# A nanobody against barstar, substitution by substitution

The starting design was a 122-residue nanobody that laid its CDR3 along a strand of its target, barstar (barnase inhibitor) from Pseudonocardiaceae, while CDR1 and CDR2 leaned on the target's first helix. None of these binders was made or tested; all structures and binding effects were predicted.

Target sequence: MPADDQVDAVVDEVKARGAFPHVLDGSQVRDKVGALEAISAALSFPDYFGGNLDALYDCLRDLSWLQAGEHVLIWVGAEGLRAADPKAFSAIEGTLRDACEAANVARPLSVVFTD

Starting binder: EVQLVESGGGVVQPGGSLRLSCAASGFTISDVAMYWYRQAAGIERELIASIKSDGSIKYVDSVKGRFTISRDNSENTMYLQMNSLRAEDTGLYYCARLDTSSGRIIYIRIYWGQGTLVTVSS

Predicted starting complex, target first:
Amino acid sequence: MPADDQVDAVVDEVKARGAFPHVLDGSQVRDKVGALEAISAALSFPDYFGGNLDALYDCLRDLSWLQAGEHVLIWVGAEGLRAADPKAFSAIEGTLRDACEAANVARPLSVVFTD
Amino acid sequence: EVQLVESGGGVVQPGGSLRLSCAASGFTISDVAMYWYRQAAGIERELIASIKSDGSIKYVDSVKGRFTISRDNSENTMYLQMNSLRAEDTGLYYCARLDTSSGRIIYIRIYWGQGTLVTVSS
């Protein structure tokens, strides 16, 4: 299934359940710094974002600058980072998982990895 | 548990018609995009048609004008009306849905049905 069709399908399902989709274009993401910048842009992190994994975790658990409700980060082409910098991918994936599993009643977070 | 069951396949002459059904359980088909794929011998599965939750439809060029995808939300069932069938339409037809239902971290996977065989022969 082509990546554009996967993204369209996920966005459709997210909107259908009343959640808010946030698309991250991973096509040019090759290292930790690029990934942190792309996540920050996709989720509209405030200017105080520190650009490290601890800051990422704190922002992902907060999301108070976004509307109330479920937010879904859709990471397109995440394989690019995994292949280029597997240590960075593992660290970021772990941070995303930890933040998603933390309780956030007002703004639950989900992450979908597409091609 | 998500289940997809295809039916309606059979043997038909060139120029004939068949209507395939995809009965879904474990989810509501109107909430998600649904897909038809086919697989001919010696070829990888290919996407042929899709219907999104908002009702928008896409076809690959090889089936445009001959195939019509639709759904009946009250029966939780998707259909593929196949007209003007050709020998090259012979294959195993699958309905599919993306797996977006488990956990907060999702790696895209596809739920498949068992497939229904369509044979177009003279």

Numbering ran sequentially along each chain, with no antibody scheme. The binder's Arg104, Ile106 and Ile108 formed backbone hydrogen bonds with target Val111 and Phe113, and its Ile105 lay against a largely hydrophobic patch. Along the helix, binder Ser53, Lys58, Arg97 and Thr100 met the target's acidic Asp8, Asp12 and Glu13. Each step began from the best design so far, which I'll call the template.

## Step 1: Val32Tyr and Thr100Ala

Status of Val32Tyr with Thr100Ala: predicted affinity fell far below the template's. Both original residues had packed against target Glu13, and Thr100 had hydrogen-bonded to it. The variant had no reliable pose, so either the lost hydroxyl or crowding by tyrosine might have been responsible.

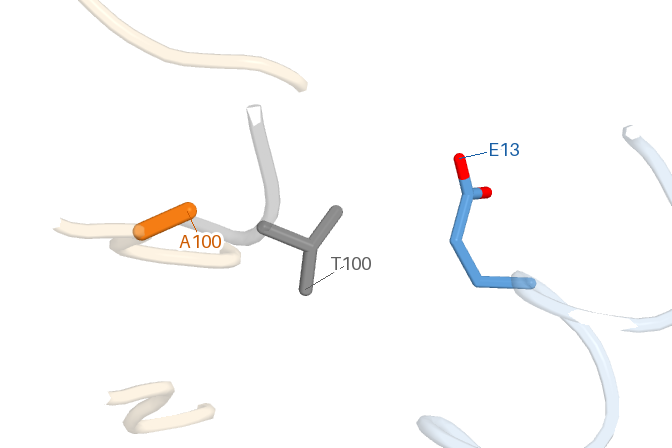
Thr100Ala beside target Glu13, with the old side chain gray, the new one orange and the target blue. In every panel, a dashed line is a polar contact in that particular model; a bond that most other predictions lack is treated as absent in the text.

## Step 2: Tyr35Val and Ile105Met

I'd call Tyr35Val with Ile105Met a heavy loser for predicted binding. Tyr35 had touched target Met1, while Ile105 had nestled among target Leu96, Arg97, Cys100, Val111 and Phe113. No convincing pose emerged. Flexible methionine perhaps fitted less well than branched isoleucine, but the aromatic ring at 35 had gone too.

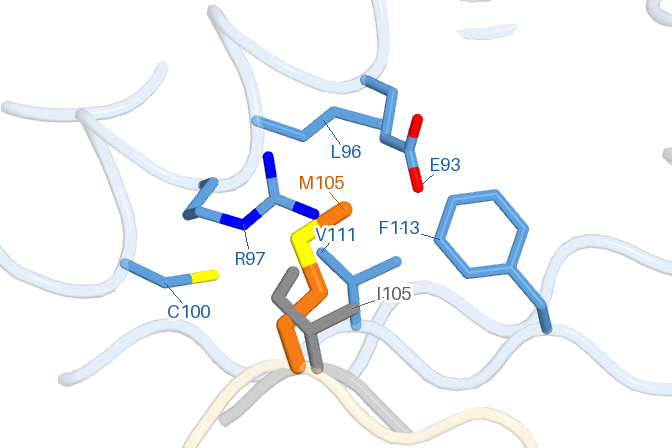
Ile105Met among target Leu96, Arg97, Cys100, Val111 and Phe113.

## Step 3: Arg104Lys and Ile108Glu

Through Arg104Lys and Ile108Glu, the binder's computed affinity fell steeply. Both positions had paired with the target strand, Arg104 also touching target Cys100, and Ile108 covering target Gln6, Val112 and Thr114. The variant could not be placed reliably. Partly burying a charge at 108 was one plausible cost.

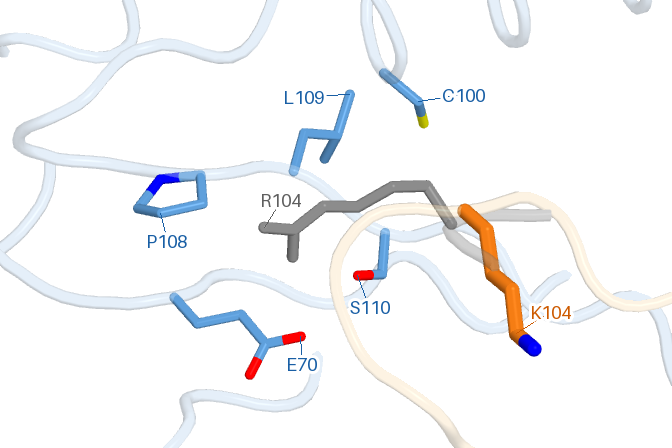
Arg104Lys near target Glu70, Cys100 and Leu109.

## Step 4: Lys58Arg and Tyr107Phe

Status of Lys58Arg with Tyr107Phe: modelled affinity was greatly diminished. Lys58 had formed a salt bridge with target Asp8; Tyr107 had hydrogen-bonded to target Glu93 and leaned on Phe113. Phenylalanine lacked the bonding hydroxyl and arginine reshaped the charged tip. Conservative as both looked, the pose became uncertain.

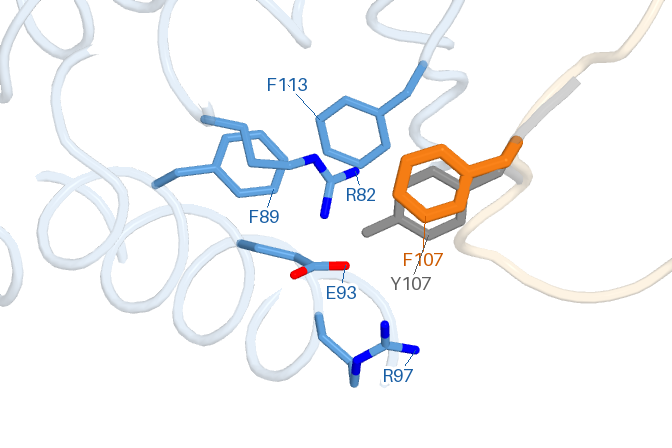
Tyr107Phe near target Phe89, Glu93 and Phe113.

## Step 5: Thr100Arg

I'd call Thr100Arg a loser for predicted binding, by a wide margin. Threonine had sat against target Glu13, where a positive charge might seem welcome, yet this substitution alone left no trustworthy pose. I inferred that arginine was too long for a position so close to the helix.

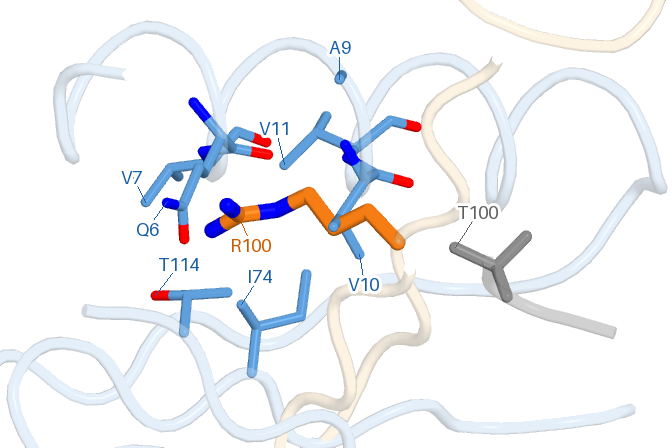
Thr100Arg laid onto the template's pose, near target Gln6, Val7, Val10 and Thr114.

## Step 6: Ala33Arg and Tyr107Asp

The binder was modified through Ala33Arg and Tyr107Asp, and its expected affinity fell. Small Ala33 had rested on target Ala9, and Tyr107 had spanned target Glu93 and Phe113. Without a dependable pose, I could only suspect crowding at 33 or repulsion between the new aspartate and Glu93.

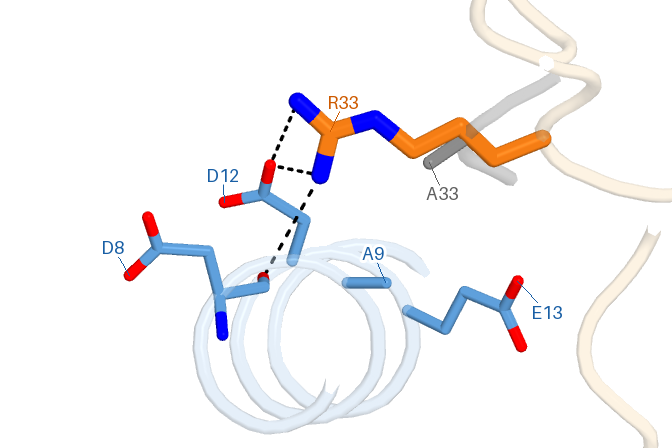
Ala33Arg beside target Asp8, Ala9, Asp12 and Glu13.

## Step 7: Ser53Pro and Leu98Arg

Status of Ser53Pro with Leu98Arg: predicted affinity dropped sharply. Ser53 had hydrogen-bonded to target Asp12 through backbone and side chain, and Leu98 had covered target Met1, Gln6 and Ala9. Proline could donate neither bond, and arginine brought charge to a packing position. Either might explain why no clear pose remained.

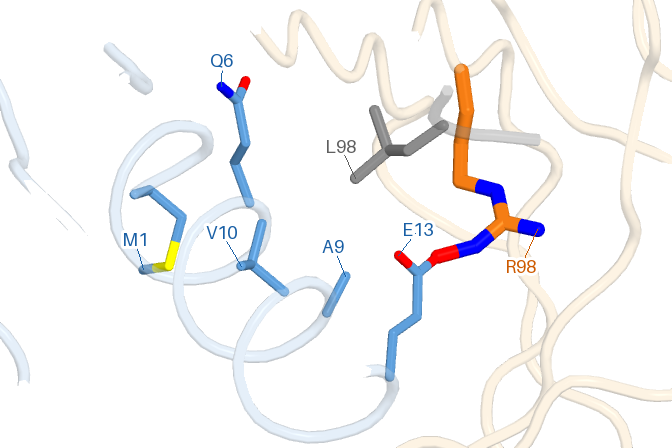
Leu98Arg near target Met1, Gln6, Ala9 and Val10.

## Step 8: Tyr35Val and Ile106Leu

I'd call Tyr35Val with Ile106Leu a big loser for computed binding. Ile106 had bonded to the backbone of target Val111 and Phe113 while touching Val112; afterwards the pose was unresolved. Leucine may have suited a strand less well, but Tyr35Val, removing the ring from target Met1, again confounded the reading.

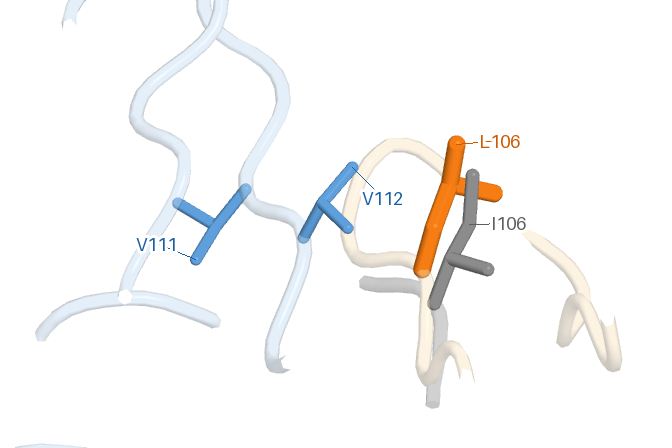
Ile106Leu beside target Val111 and Val112.

## Step 9: Asp31Thr and Ile57Lys

Through Asp31Thr and Ile57Lys, the binder's predicted affinity rose, and both entered the template. Asp31 had grazed target Glu13 and Ala16, threonine grazed only Ala16, and neither residue at 57 made lasting contact. Elsewhere, binder Thr100 gained packing against target Val10, and binder Asp54 no longer sat close to target Asp12. Both substitutions made the binder less negative, which plausibly suited the acidic helix.

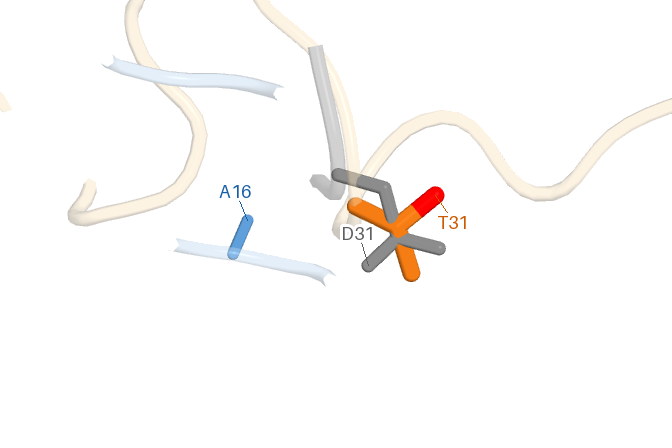
Asp31Thr near target Ala16.

## Step 10: Lys52Leu and Ser101Asn

Status of Lys52Leu with Ser101Asn: modelled affinity improved, and both were carried forward. Leucine kept lysine's contact with target Asp12 and added Ala16, while position 101 still only brushed target Arg17. Binder Ala33 and Ser53 gained contacts with target Glu13 as Val32 lost its own, and binder Tyr37 and Leu98 left target Met1. A better seat on the helix seemed likely, though neither substitution was tried alone.

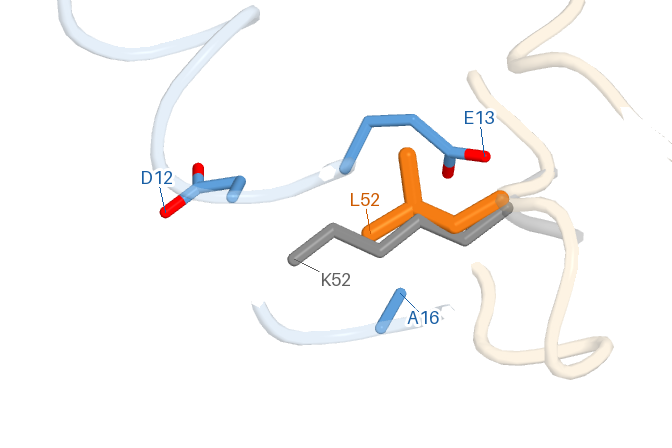
Lys52Leu near target Asp12, Glu13 and Ala16, with the old binder laid onto the new pose.

## Step 11: Thr31Asp and Thr100Ser

I'd call Thr31Asp with Thr100Ser a severe loser for expected binding. Thr31 had skimmed target Glu13, and Thr100 by now packed against target Val10 and Glu13 and hydrogen-bonded to Arg17. No credible pose survived. Restoring an acid near Glu13, or removing the methyl group at 100, could have contributed.

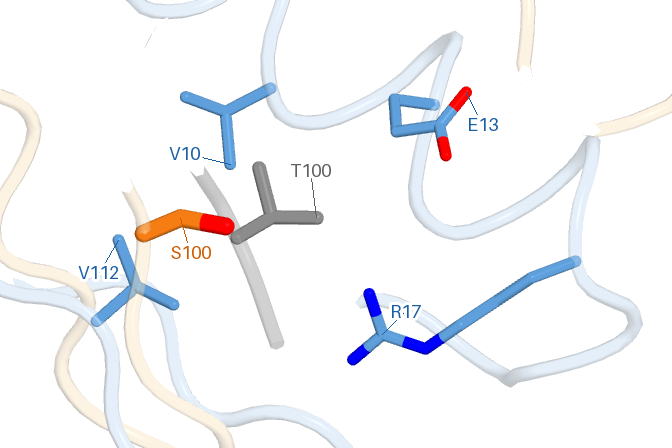
Thr100Ser laid onto the template's pose, near target Val10, Glu13 and Arg17.

## Step 12: Asp54Ile and Tyr107Glu

The binder changed through Asp54Ile and Tyr107Glu, and its computed affinity plunged. Position 54 still touched target Ala16. Glu107 kept contact with target Phe113 and formed a salt bridge with Arg82, but faced target Glu93 with a like charge where tyrosine had offered a hydrogen bond. That repulsion may have mattered, as may lost packing between binder Leu52 and target Ala16, and binder Leu98 and target Val10.

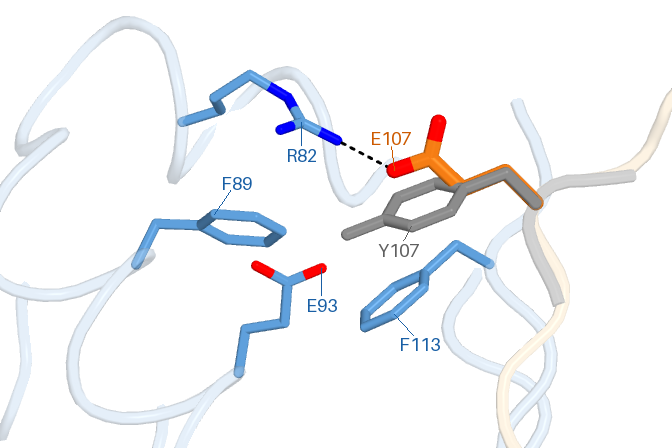
Tyr107Glu among target Arg82, Phe89, Glu93 and Phe113.

## Step 13: Leu52Asp and Thr100Leu

Status of Leu52Asp with Thr100Leu: predicted affinity was much reduced. Leu52 had lain against target Asp12 and Ala16, probably a poor place for an acid. Leucine at 100 was bulkier and lacked the hydroxyl that had bonded to target Arg17. The variant's placement was too uncertain to check either idea.

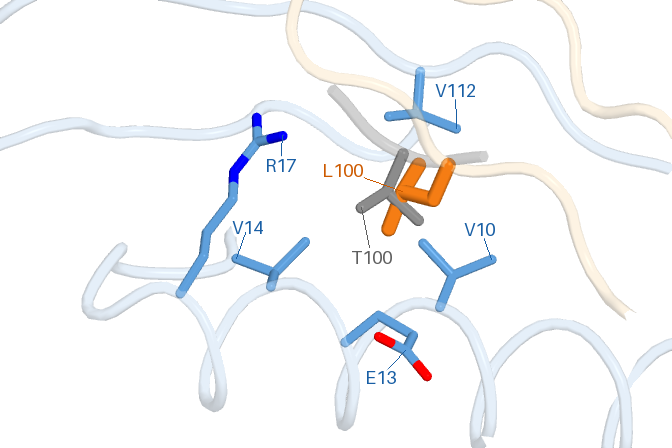
Thr100Leu near target Val10, Glu13, Val14 and Arg17.

## Step 14: Ile108Leu

I'd call Ile108Leu a winner for predicted binding, and it joined the template. Like isoleucine, leucine covered target Gln6, Val10, Val112 and Thr114 and held the backbone bond to Phe113. Those unchanged contacts didn't explain the gain; moving the side chain's branch outward perhaps improved the fit.

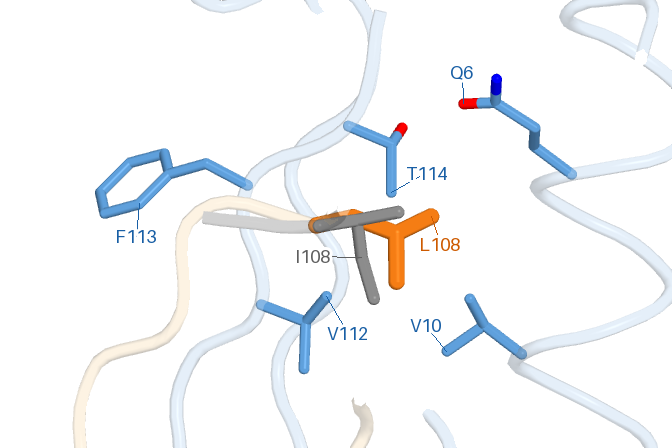
Ile108Leu among target Gln6, Val10, Val112, Phe113 and Thr114.

## Step 15: Arg104Gly

Through Arg104Gly, the binder's modelled affinity fell. The backbone bond to target Val111 survived, but packing against target Cys100 vanished, as did binder Thr100's against target Glu13. New contacts, including hydrogen bonds from binder Ser102 and Gly103 to target Glu70 and Ser110, did not compensate. Lost packing and a looser loop were plausible causes.

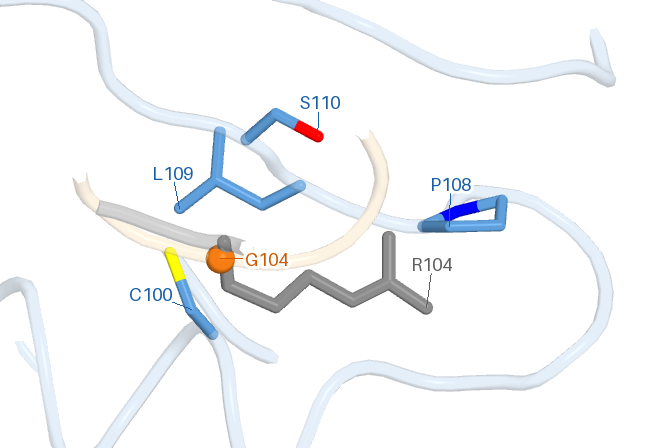
Arg104Gly near target Cys100, Pro108, Leu109 and Ser110.

## Step 16: Leu52Lys and Arg104Pro

Status of Leu52Lys with Arg104Pro: expected affinity ended far below the template's. Proline preserved the contacts with target Cys100 and Val111. Lysine, however, only skimmed the helix where leucine had packed, binder Ser53 lost its backbone bond to target Glu13, and binder Asp54 left target Ala16. Although binder Asn101 gained packing against target Arg17, this suggested a loosened CDR2, without clearing proline.

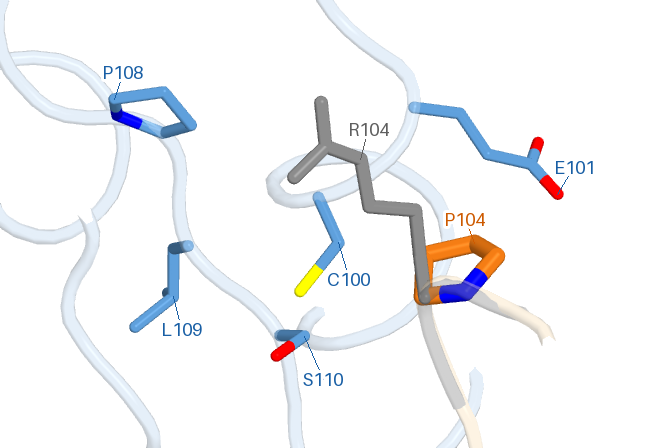
Arg104Pro near target Cys100, Glu101 and Leu109.

## Step 17: Arg104Thr and Leu108Asn

I'd call Arg104Thr with Leu108Asn a major loser for computed binding. Threonine shortened the side chain that had reached target Cys100, and asparagine put a polar amide where leucine had covered target Val10 and Val112. No firm pose resulted, consistent with position 108 needing a hydrophobic residue, although 104 had again changed alongside it.

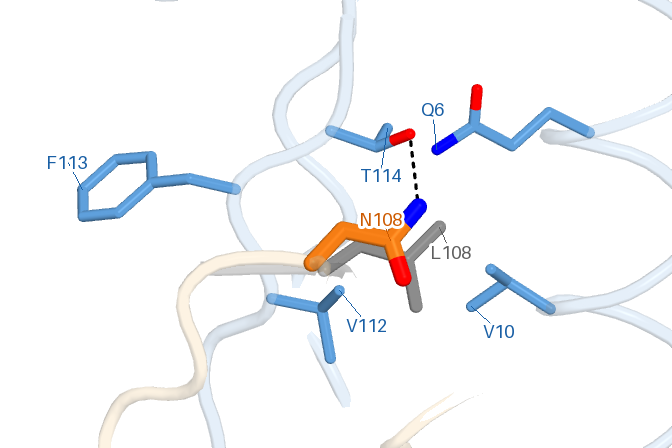
Leu108Asn near target Gln6, Val10, Val112 and Thr114.

## Step 18: Asp54Glu

The binder was modified through Asp54Glu alone, and its predicted affinity fell a long way. Glutamate touched target Ala16 just as aspartate had, and binder Tyr35, Ile105 and Trp112 even gained contacts with target Ala9, Cys100 and Met1, respectively. The contacts did not account for this loss.

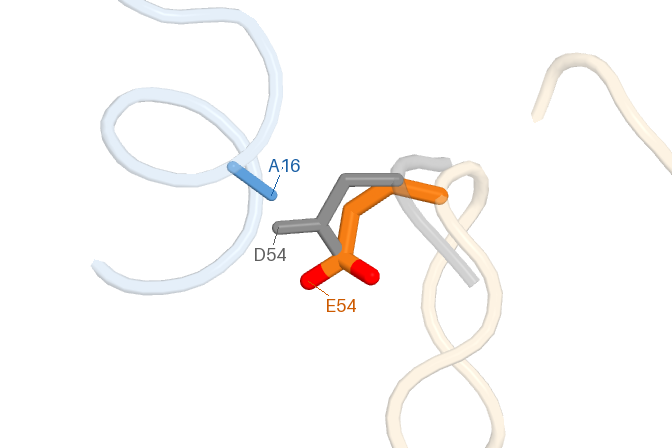
Asp54Glu beside target Ala16.

## Step 19: Ser53Gln and Ile110Trp

Status of Ser53Gln with Ile110Trp: modelled affinity diminished. Serine's backbone and side-chain bonds to target Glu13 gave way to glutamine bonding to that residue's backbone and touching Ala16. Tryptophan traded isoleucine's packing against target Met1 and Gln6 for a hydrogen bond to Gln6. Other binder residues gained contacts with Glu13 but lost them with target Val10 and Ala16, so the added bulk may have shifted the fit.

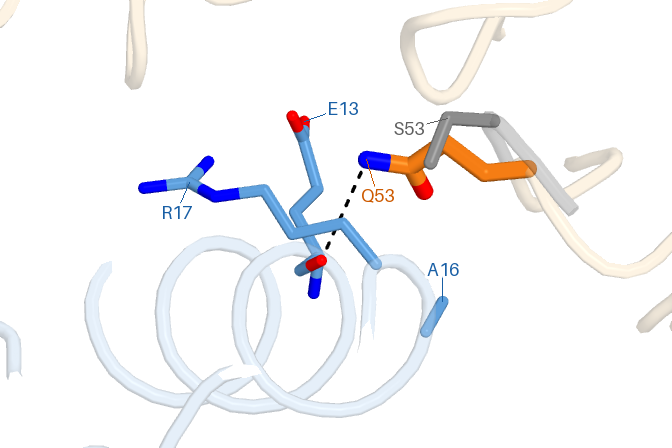
Ser53Gln beside target Glu13, Ala16 and Arg17.

## Asp31Thr, Lys52Leu, Ile57Lys, Ser101Asn and Ile108Leu together

The best design was the template from step 14, carrying these five substitutions. Its predicted binding was far better than the starting design's, and its interface was modelled with confidence.

Final binder: EVQLVESGGGVVQPGGSLRLSCAASGFTISTVAMYWYRQAAGIERELIASILSDGSKKYVDSVKGRFTISRDNSENTMYLQMNSLRAEDTGLYYCARLDTNSGRIIYLRIYWGQGTLVTVSS

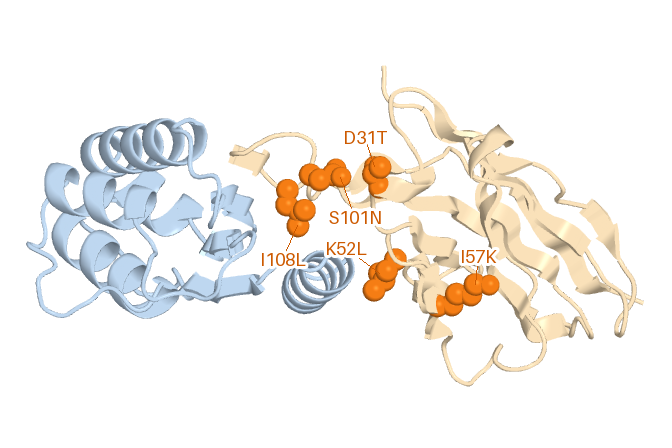
The whole final complex, with the target pale blue, the binder pale orange and side chains that differ from the start as orange spheres.

## What this target wanted

Along the target strand, the predictions favored a CDR3 paired backbone to backbone with Val111 and Phe113 through binder positions 104, 106 and 108. The preferred binder side chains were arginine at 104 against target Cys100, hydrophobic isoleucines at 105 and 106, tyrosine at 107 for target Glu93 and Phe113, and leucine at 108 between helix and strand. Of these, only 104 and 108 were varied singly.

Along the helix, they favored compact hydrogen-bonding residues: binder Ser53 for target Glu13, and binder Thr100 for target Arg17. Around these, binder Ala33, Leu52, Leu98 and Ile110 supplied nonpolar packing, binder Asp54 rested on target Ala16, and binder Lys58 ended in a salt bridge with target Asp12. A less negative rim also seemed helpful.

The predictions argued against replacing binder Thr100, since every variant there fared far worse, and against lengthening Asp54 or stripping Arg104 to glycine. More tentatively, because the evidence came from paired substitutions, they disfavored acids at binder positions 31, 52 and 107, polar residues at 108, valine at 35, and added bulk where the binder already lay close to the helix.